# Designing a two-helix binder against a DUF6883 domain

Target, a DUF6883 domain-containing protein from Acidobacteriota (possibly one domain of it): MKLPNGDKAIVDLAKLLDYCLNPQHPRGRNKARVFASIGIQRAEAEYLRYALLVAAREGEAEPGGATAYGQRYTIDFGLARPSRTVRIRSSWIVRNGEELPRLTSCYVL

Starting binder, a 73-residue minibinder: MSEEEKKEERKREARRQLRQIIASFIKMTIEIIIIGKRQGDSPETILRALKSNAKAFVGDLEDLLEQIEKQQQ

Computed backbone of the complex, before any changes:
């Protein structure tokens, strides 16, 4: 299925800078290490943000079921990088009472 | 399959990969500009993303050239 309102998805740059690409984050540092190994560090956060926005619009969304906070989805997509196309898993939520999906995390598969 | 047929198949595959690399670069370039303008992103933000996309493109071309060289050995 397509992500609901995927063309209006929200990717907070701080989520990428402070968590997914932050090598000092207690829970995110392993994600950041793997991203760095494929040439995506904090300097590439804007590029990753645009790639996530494209994925939100075009990607195939798998619903993860409703939670107390809202409806969750995952989208797996390819990102062209030196050496190979890399698969990325992105996780999204449509919070209760809201219409637009928000990125919750992403990591290299 | 003859050795000549294998050589031609490798050439066709290399051309297919090159077309995919170019198509991906064009698509992301267009998307960065259109999305960036629509969201009111600064010129610096848009340019940084364009530079990252160009770096990935050059890396993909280098990898393809290395594959072609190894296939000729």
């Amino acid at each position: 299925m397509k992500l609901p309102n995927g063309d209006k998805a929200i990717v907070d740059l701080a989520k990428l800078l402070d968590y997914c690409l932050n090598p000092q984050h207690p829970r995110g540092r392993n994600k950041a290490r793997v991203f760095a190994s494929i040439g995506i560090q904090r300097a590439e956060a804007e590029y990753l943000r645009y790639a996530l926005l494209v994925a939100a619009r075009e990607g195939e969304a798998e619903p993860g079921g409703a939670t107390a906070y809202g409806q969750r989805y995952t989208i797996d997509f390819g990102l062209a990088r030196p050496s190979r196309t890399v698969r990325i898993r992105s996780s999204w939520i449509v919070r209760n009472g809201e219409e637009l999906p928000r990125l919750t995390s992403c990591y290299v598969l | 399959m003859s050795e000549e047929e294998k050589k031609e198949e490798r050439k066709r595959e290399a051309r297919r990969q090159l077309r995919q690399i170019i198509a991906s670069f064009i698509k992301m370039t267009i998307e960065i500009i259109i999305i960036g303008k629509r969201q009111g992103d600064s010129p610096e933000t848009i340019l940084r993303a364009l530079k990252s996309n160009a770096k990935a493109f050059v890396g993909d071309l280098e990898d393809l050239l290395e594959q072609i060289e190894k296939q000729q050995q």

## The site

The target offers a helical surface with two tyrosines, Y47 and Y50, and greasy neighbors A51, L53 and V54. Charges surround them: E44, E46 and E58 are negative, while R49, R57 and R81 are positive. Nearby lie a strand, L79 to R81, and a loop with P82 and S83.

The binder lays two helices on this surface. Helix 1 brings K27, M28, E31, I32, I35 and Q39; helix 2 brings T45, R48, A49, S52, N53 and D60. D41 sits in the loop between them. Structures and rankings alike come from computation, and no experiment has checked any of them.

Each variant below starts from the running best, the highest-ranked design so far.

## Helix 1 beside R57 and E58

What follows from E31N + R48L + D63T, which touches helix 1 once and helix 2 twice? The variant ranks level with the running best, which stays in place. The binder's E31 forms a salt bridge with the target's R57 but also sits near the like-charged E58. N31 keeps a hydrogen bond to R57 and the packing on V54. On helix 2, L48 gives up R48's salt bridge with the target's E46, and residue 63 has only marginal contact either way. Perhaps E31's attraction to R57 is partly offset by repulsion from E58, so that losing the charge costs little.

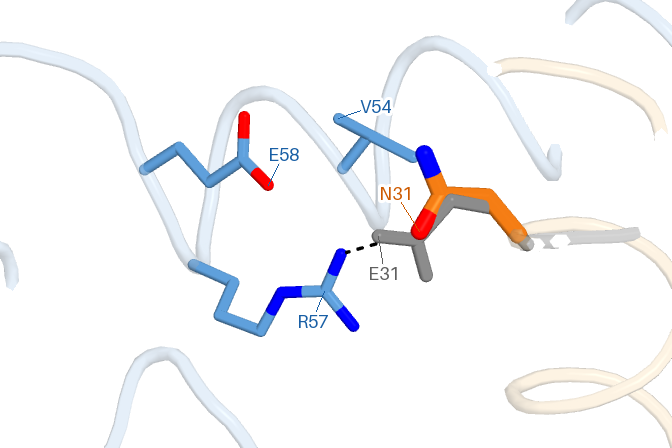
Close-up of E31N with the target's V54, R57 and E58; the old side chain is gray, the new one orange and the target's residues blue. Here and below, any dashes link polar atoms that lie close in one sampled model; the description keeps to bonds found in a majority of the models.

How does the binder take M28I on helix 1 together with R48Q + A56S on helix 2? It ranks worse, and the running best is kept. M28 rests against the target's Y47, Y50 and A51, whereas I28 only grazes Y47. Q48 swaps a salt bridge with E46 for a hydrogen bond to the backbone of A43, and S56 stays at the margin near R81. K27 also loses its salt bridge with E58. Isoleucine is shorter than methionine, which may explain the thinner contact at 28, but the three substitutions cannot be separated.

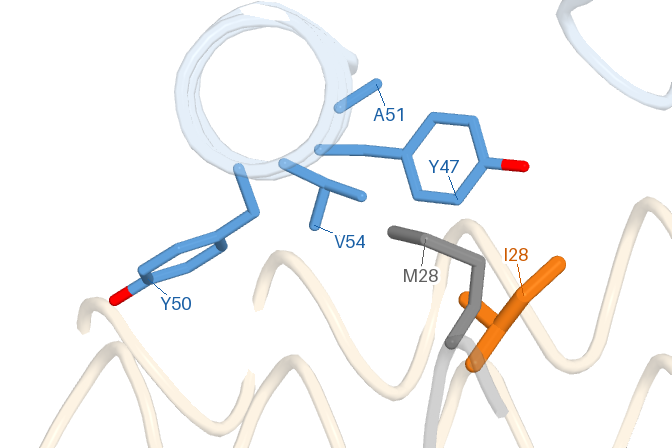
Close-up of M28I with the target's Y47, Y50, A51 and V54.

Does it matter which positive side chain sits at position 27 of helix 1, as K27R asks? The ranking is essentially unchanged, and the lysine stays. Both side chains form a salt bridge with the target's E58 and lie near the like-charged R57. The likely reason is simple: the charge is the same.

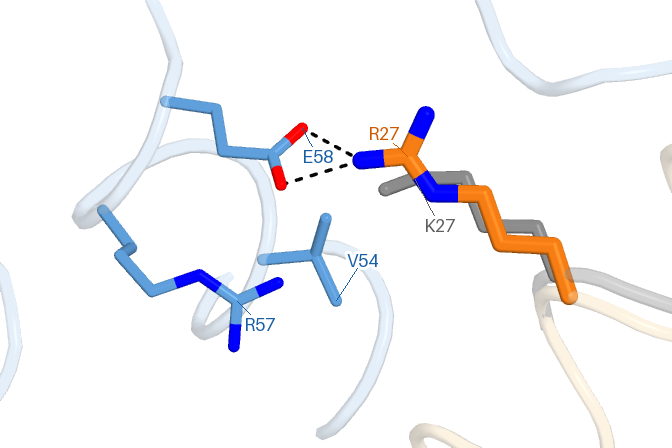
Close-up of K27R with the target's V54, R57 and E58.

## Around the tyrosines Y47 and Y50

Can a larger side chain on helix 2 gain more from Y47, as in S52M? This variant ranks worse and is not carried forward. The binder's S52 already packs on the target's Y47; M52 does too, and adds E44. Meanwhile the neighboring A49 loses its packing on E46. Methionine's bulk may disturb the close fit of helix 2 here, though the contacts alone do not prove it.

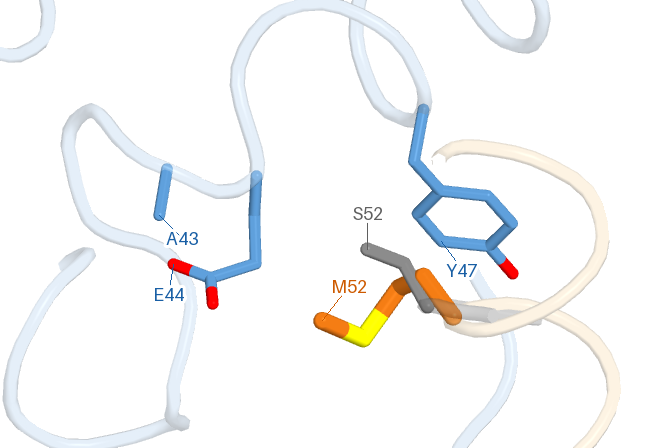
Close-up of S52M with the target's A43, E44 and Y47.

What if I32L on helix 1 is joined by K55R + D63N on helix 2? The result ranks worse, so the running best stands. Locally the contacts look richer: L32 reaches Y47 as well as Y50, R55 forms a salt bridge with the target's E44, and N63 hydrogen-bonds to the backbone of P82. Elsewhere, K27 loses its salt bridge with E58 and M28 its packing on Y50. Those losses may outweigh the gains, but no single substitution can be blamed.

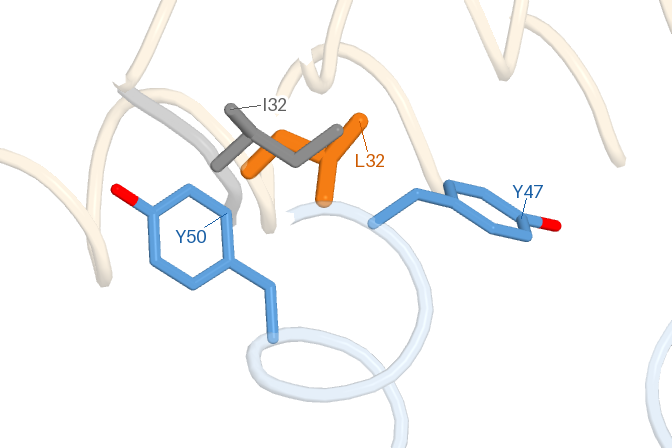
Close-up of I32L with the target's Y47 and Y50.

## The loop facing R49, and helix 1 alongside it

What does an aromatic ring do in the loop, in D41F? It ranks worse, and D41 is retained. The aspartate forms a salt bridge with the target's R49 and a hydrogen bond to Y50. F41 packs instead on Y50, L53, V54 and R57, and the whole binder shifts. I35 gains V54, but K27 loses its salt bridge with E58 and M28 its packing on Y50. A plausible reason is that phenylalanine has no negative charge to offer R49.

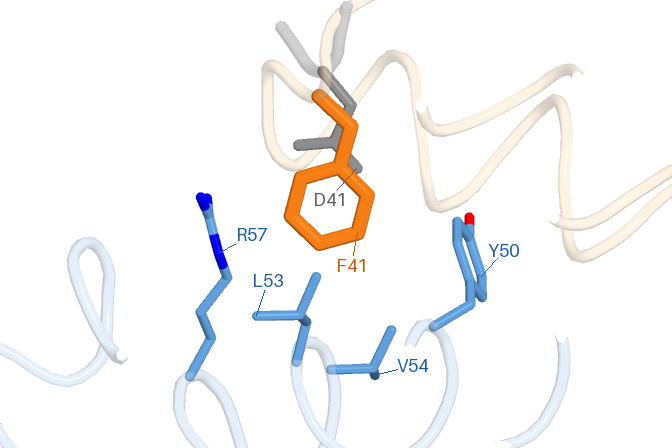
Close-up of D41F, with the old binder laid onto the new pose, and the target's Y50, L53, V54 and R57.

Can the interface be trimmed with I21L + E31A on helix 1 and A49G on helix 2? There is no real change in rank, and the running best remains. Position 21 has no lasting contact before or after. A31 drops the salt bridge with R57 and only skims V54; G49 touches the target's E46 and Y50 more lightly than A49 did. In exchange, I35 packs on V54 and R57, and Q39 hydrogen-bonds to the backbone of A9. As with asparagine at 31, losing the attraction to R57 also removes the repulsion from E58, which may be why the cost is small.

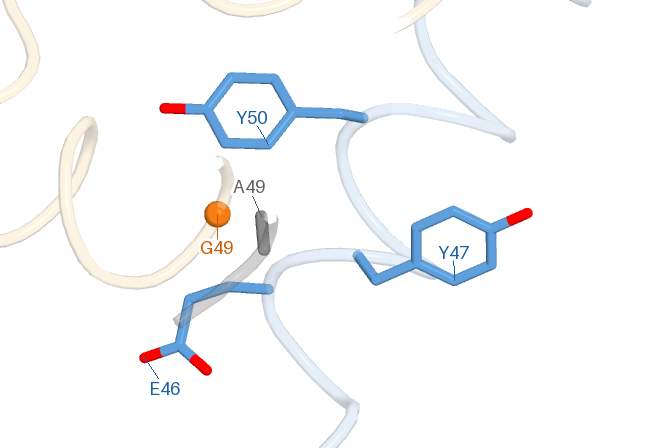
Close-up of A49G with the target's E46, Y47 and Y50.

And what of filling position 31 instead, with E31W + N53A + A56E? This one ranks worse and is set aside. W31 packs on V54, R57 and E58 and hydrogen-bonds to E58. On helix 2, A53 still packs on Y47, and E56 forms a salt bridge with the target's R81. The contacts do not explain the drop, and with three substitutions together its source stays open.

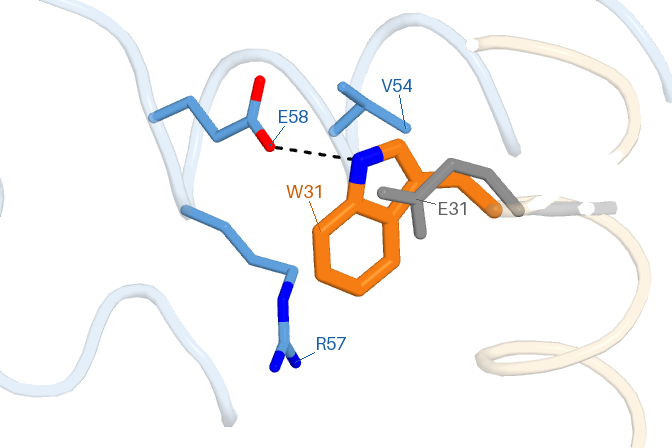
Close-up of E31W with the target's V54, R57 and E58.

Is there anything to gain from a second negative charge near R49, in I35V + Q39E + D63R? The variant and the running best rank about equally, so nothing is carried forward. V35 packs on Y50 and L53 just as I35 does. E39 turns a hydrogen bond with R49 into a salt bridge and adds packing on L53, while R63 comes near the like-charged R81. Since D41 already pairs with R49, another negative charge may add little.

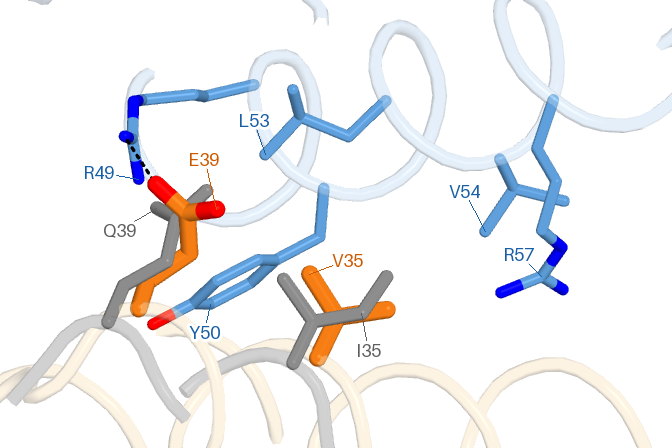
Close-up of I35V and Q39E with the target's R49, Y50, L53, V54 and R57.

What if both polar residues near R49 become aromatic, in Q39F + D41F, with R48H on helix 2? The ranking falls far below the running best, which is kept. The model settles on no trustworthy arrangement, so there are no new contacts to interpret. Before the change, Q39 and D41 both engage R49, and R48 pairs with E46. Phenylalanine cannot meet R49's charge in kind, which may contribute, but the three effects are entangled.

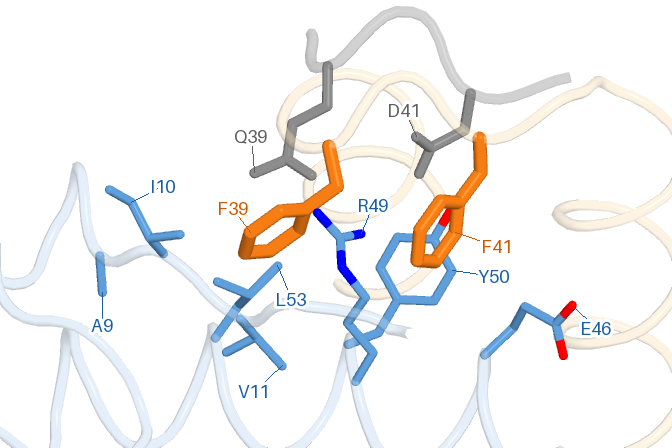
Close-up of D41F and Q39F, laid onto the earlier design's pose, with the target's A9, I10, V11, E46, R49, Y50 and L53.

## The P82 end, and the loop again

Near the far end of helix 2, Q67 has no lasting contact with the target; what does Q67I do? It ranks better and becomes the new running best. I67 packs on the target's P82, and the binder's D63 now does so too. A greasy side chain probably suits proline better than polar glutamine does.

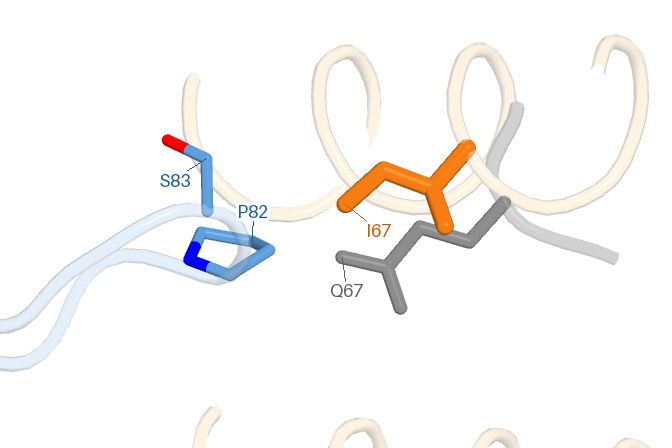
Close-up of Q67I with the target's P82 and S83.

If the charge at 41 matters, will a longer acid serve as well, in D41E? It ranks far worse, and the aspartate stays. Yet E41 shows the same salt bridge with R49 and the same hydrogen bond to Y50, so the contacts do not account for the fall. Glutamate's extra length may fit this loop poorly.

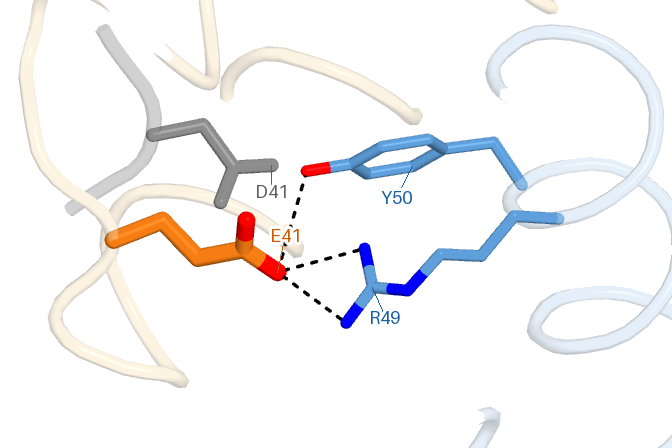
Close-up of D41E with the target's R49 and Y50.

## Helix 2 over E44 and Y47, and helix 1 near A80

A56 on helix 2 makes no lasting contact in the current running best; what does A56V change? The variant ranks better and is carried forward. V56 packs on the target's E44 and Y47. Elsewhere, I35 adds V54, while Q17 and Q39 hydrogen-bond to the backbones of S83 and A9. Valine's modest extra greasy surface is a likely source of the gain.

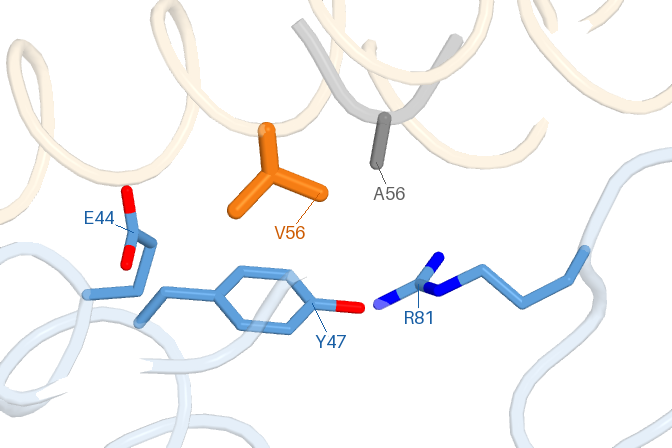
Close-up of A56V with the target's E44, Y47 and R81.

What comes of S24H on helix 1 with A49G + D63R on helix 2? Together they rank better, and all three enter the running best. S24 only brushes A80, whereas H24 packs on A80 and Y47 and hydrogen-bonds to Y47. G49 again touches E46 and Y50 lightly. R63 gives up D63's packing on P82 and sits near the like-charged R81, while I21 gains P82. Histidine is both aromatic and polar, which suits a tyrosine, so S24H may well matter most; no variant isolates it.

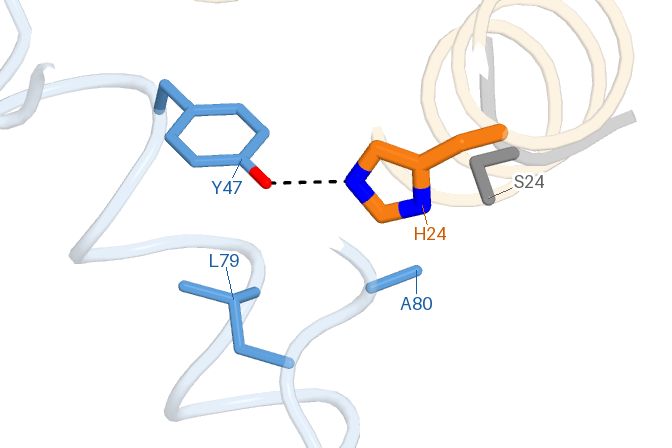
Close-up of S24H with the target's Y47, L79 and A80.

## The outer edges of both helices

How does more positive charge fare, in Q39R + K55R + E62K? It ranks on a par with the running best, which is left alone. R39 hydrogen-bonds to the backbones of D7 and A9 but sits near the like-charged R49. R55 keeps K55's packing on A43 and adds a salt bridge with E44; residue 62 touches nothing lasting. The new attractions may simply balance the repulsion at R49.

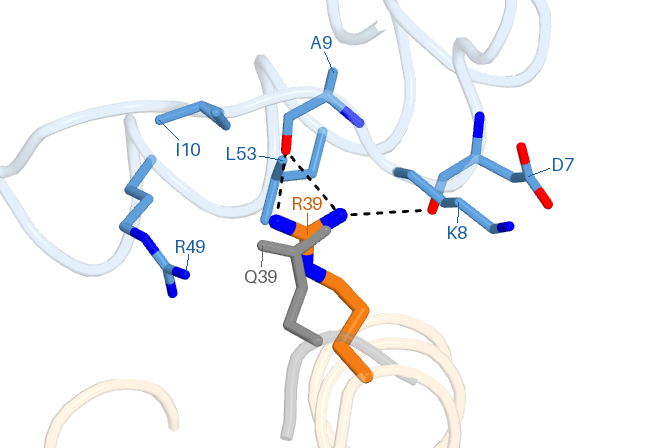
Close-up of Q39R with the target's D7, K8, A9, I10, R49 and L53.

Can tryptophans cover more of the surface, in I21V + K55W + V56W? This variant ranks far worse and is dropped. W56 spreads over G39, I40, Y47, L79 and R81, but W55 loses A43 and finds no lasting partner. V21 barely meets P82, and H24 loses its packing on Y47 and A80. The bulk on helix 2 may push good contacts apart, though the substitutions are not separated.

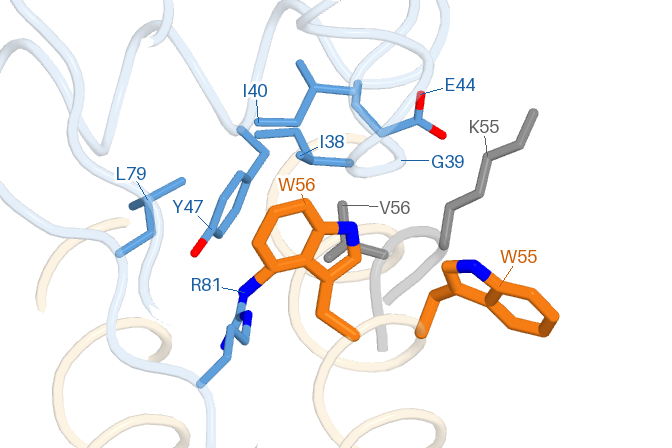
Close-up of V56W and K55W with the target's I38, G39, I40, E44, Y47, L79 and R81.

Does the shape of the greasy side chain at position 21 matter, in I21L? The two rank alike, and isoleucine stays. I21 packs on P82, L21 on R81. Q20 gains packing on A80 and a hydrogen bond to T85, but Q17 loses its packing on P82 and S83, and H24 its packing on Y47. Isoleucine and leucine are equally greasy and equal in size, which fits an even trade.

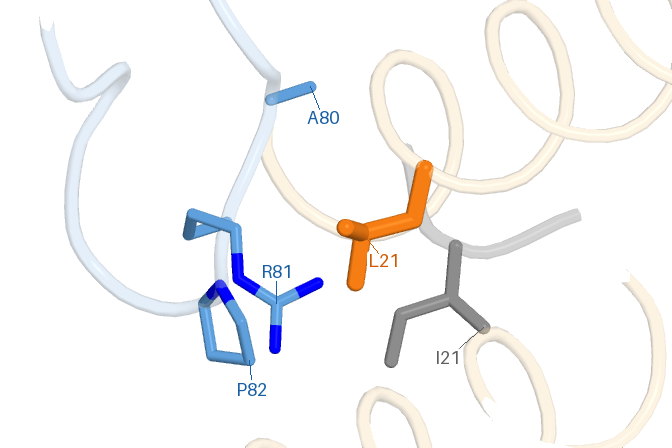
Close-up of I21L with the target's A80, R81 and P82.

## The finished design

The overall best is the starting binder with S24H + A49G + A56V + D63R + Q67I, and it ranks far better than the start.

Final binder: MSEEEKKEERKREARRQLRQIIAHFIKMTIEIIIIGKRQGDSPETILRGLKSNAKVFVGDLERLLEIIEKQQQ

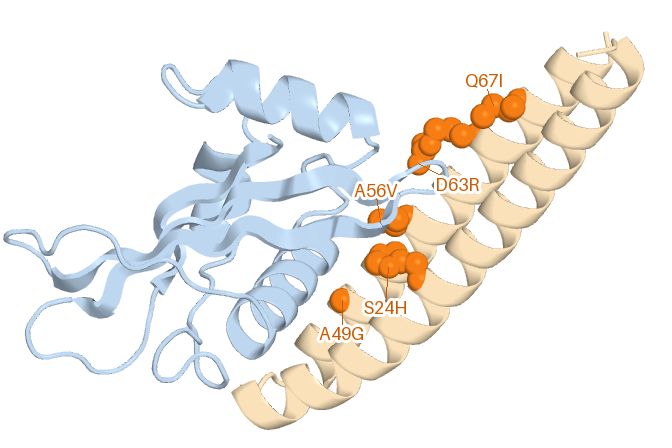
The whole final complex, with the target pale blue, the binder pale orange and the side chains that differ from the start shown as orange spheres.

## What this target wants from a binder

The predictions favor aspartate at 41 above all: it faces R49 and Y50, and both phenylalanine and glutamate rank lower when tried alone. Next to it, position 39 is more forgiving of polar or charged side chains.

Along helix 1, the center calls for greasy side chains against Y47, Y50, L53 and V54. M28 and I32 are best kept, though their replacements were tried only in company; I35 seems to tolerate valine. A positive charge at 27 suits E58. Position 31 appears not to need its charge, since asparagine and alanine both hold level within their groups. Histidine at 24 is a promising partner for Y47, with its share of the gain unproven.

Helix 2 needs restraint. Serine at 52 outranks methionine, and valine at 56 outranks alanine, while tryptophan at 55 and 56 accompanies a steep fall. At the P82 end, isoleucine at 67 helps when tried alone, even though its own contact with P82 is not among the lasting ones in the final model; Q17, Q20, I21 and D60 cover that proline there.

What to avoid, then, is bulk where helix 2 lies close, and any change to the loop's aspartate. A new contact is no guarantee either: several variants gain contacts and still rank worse.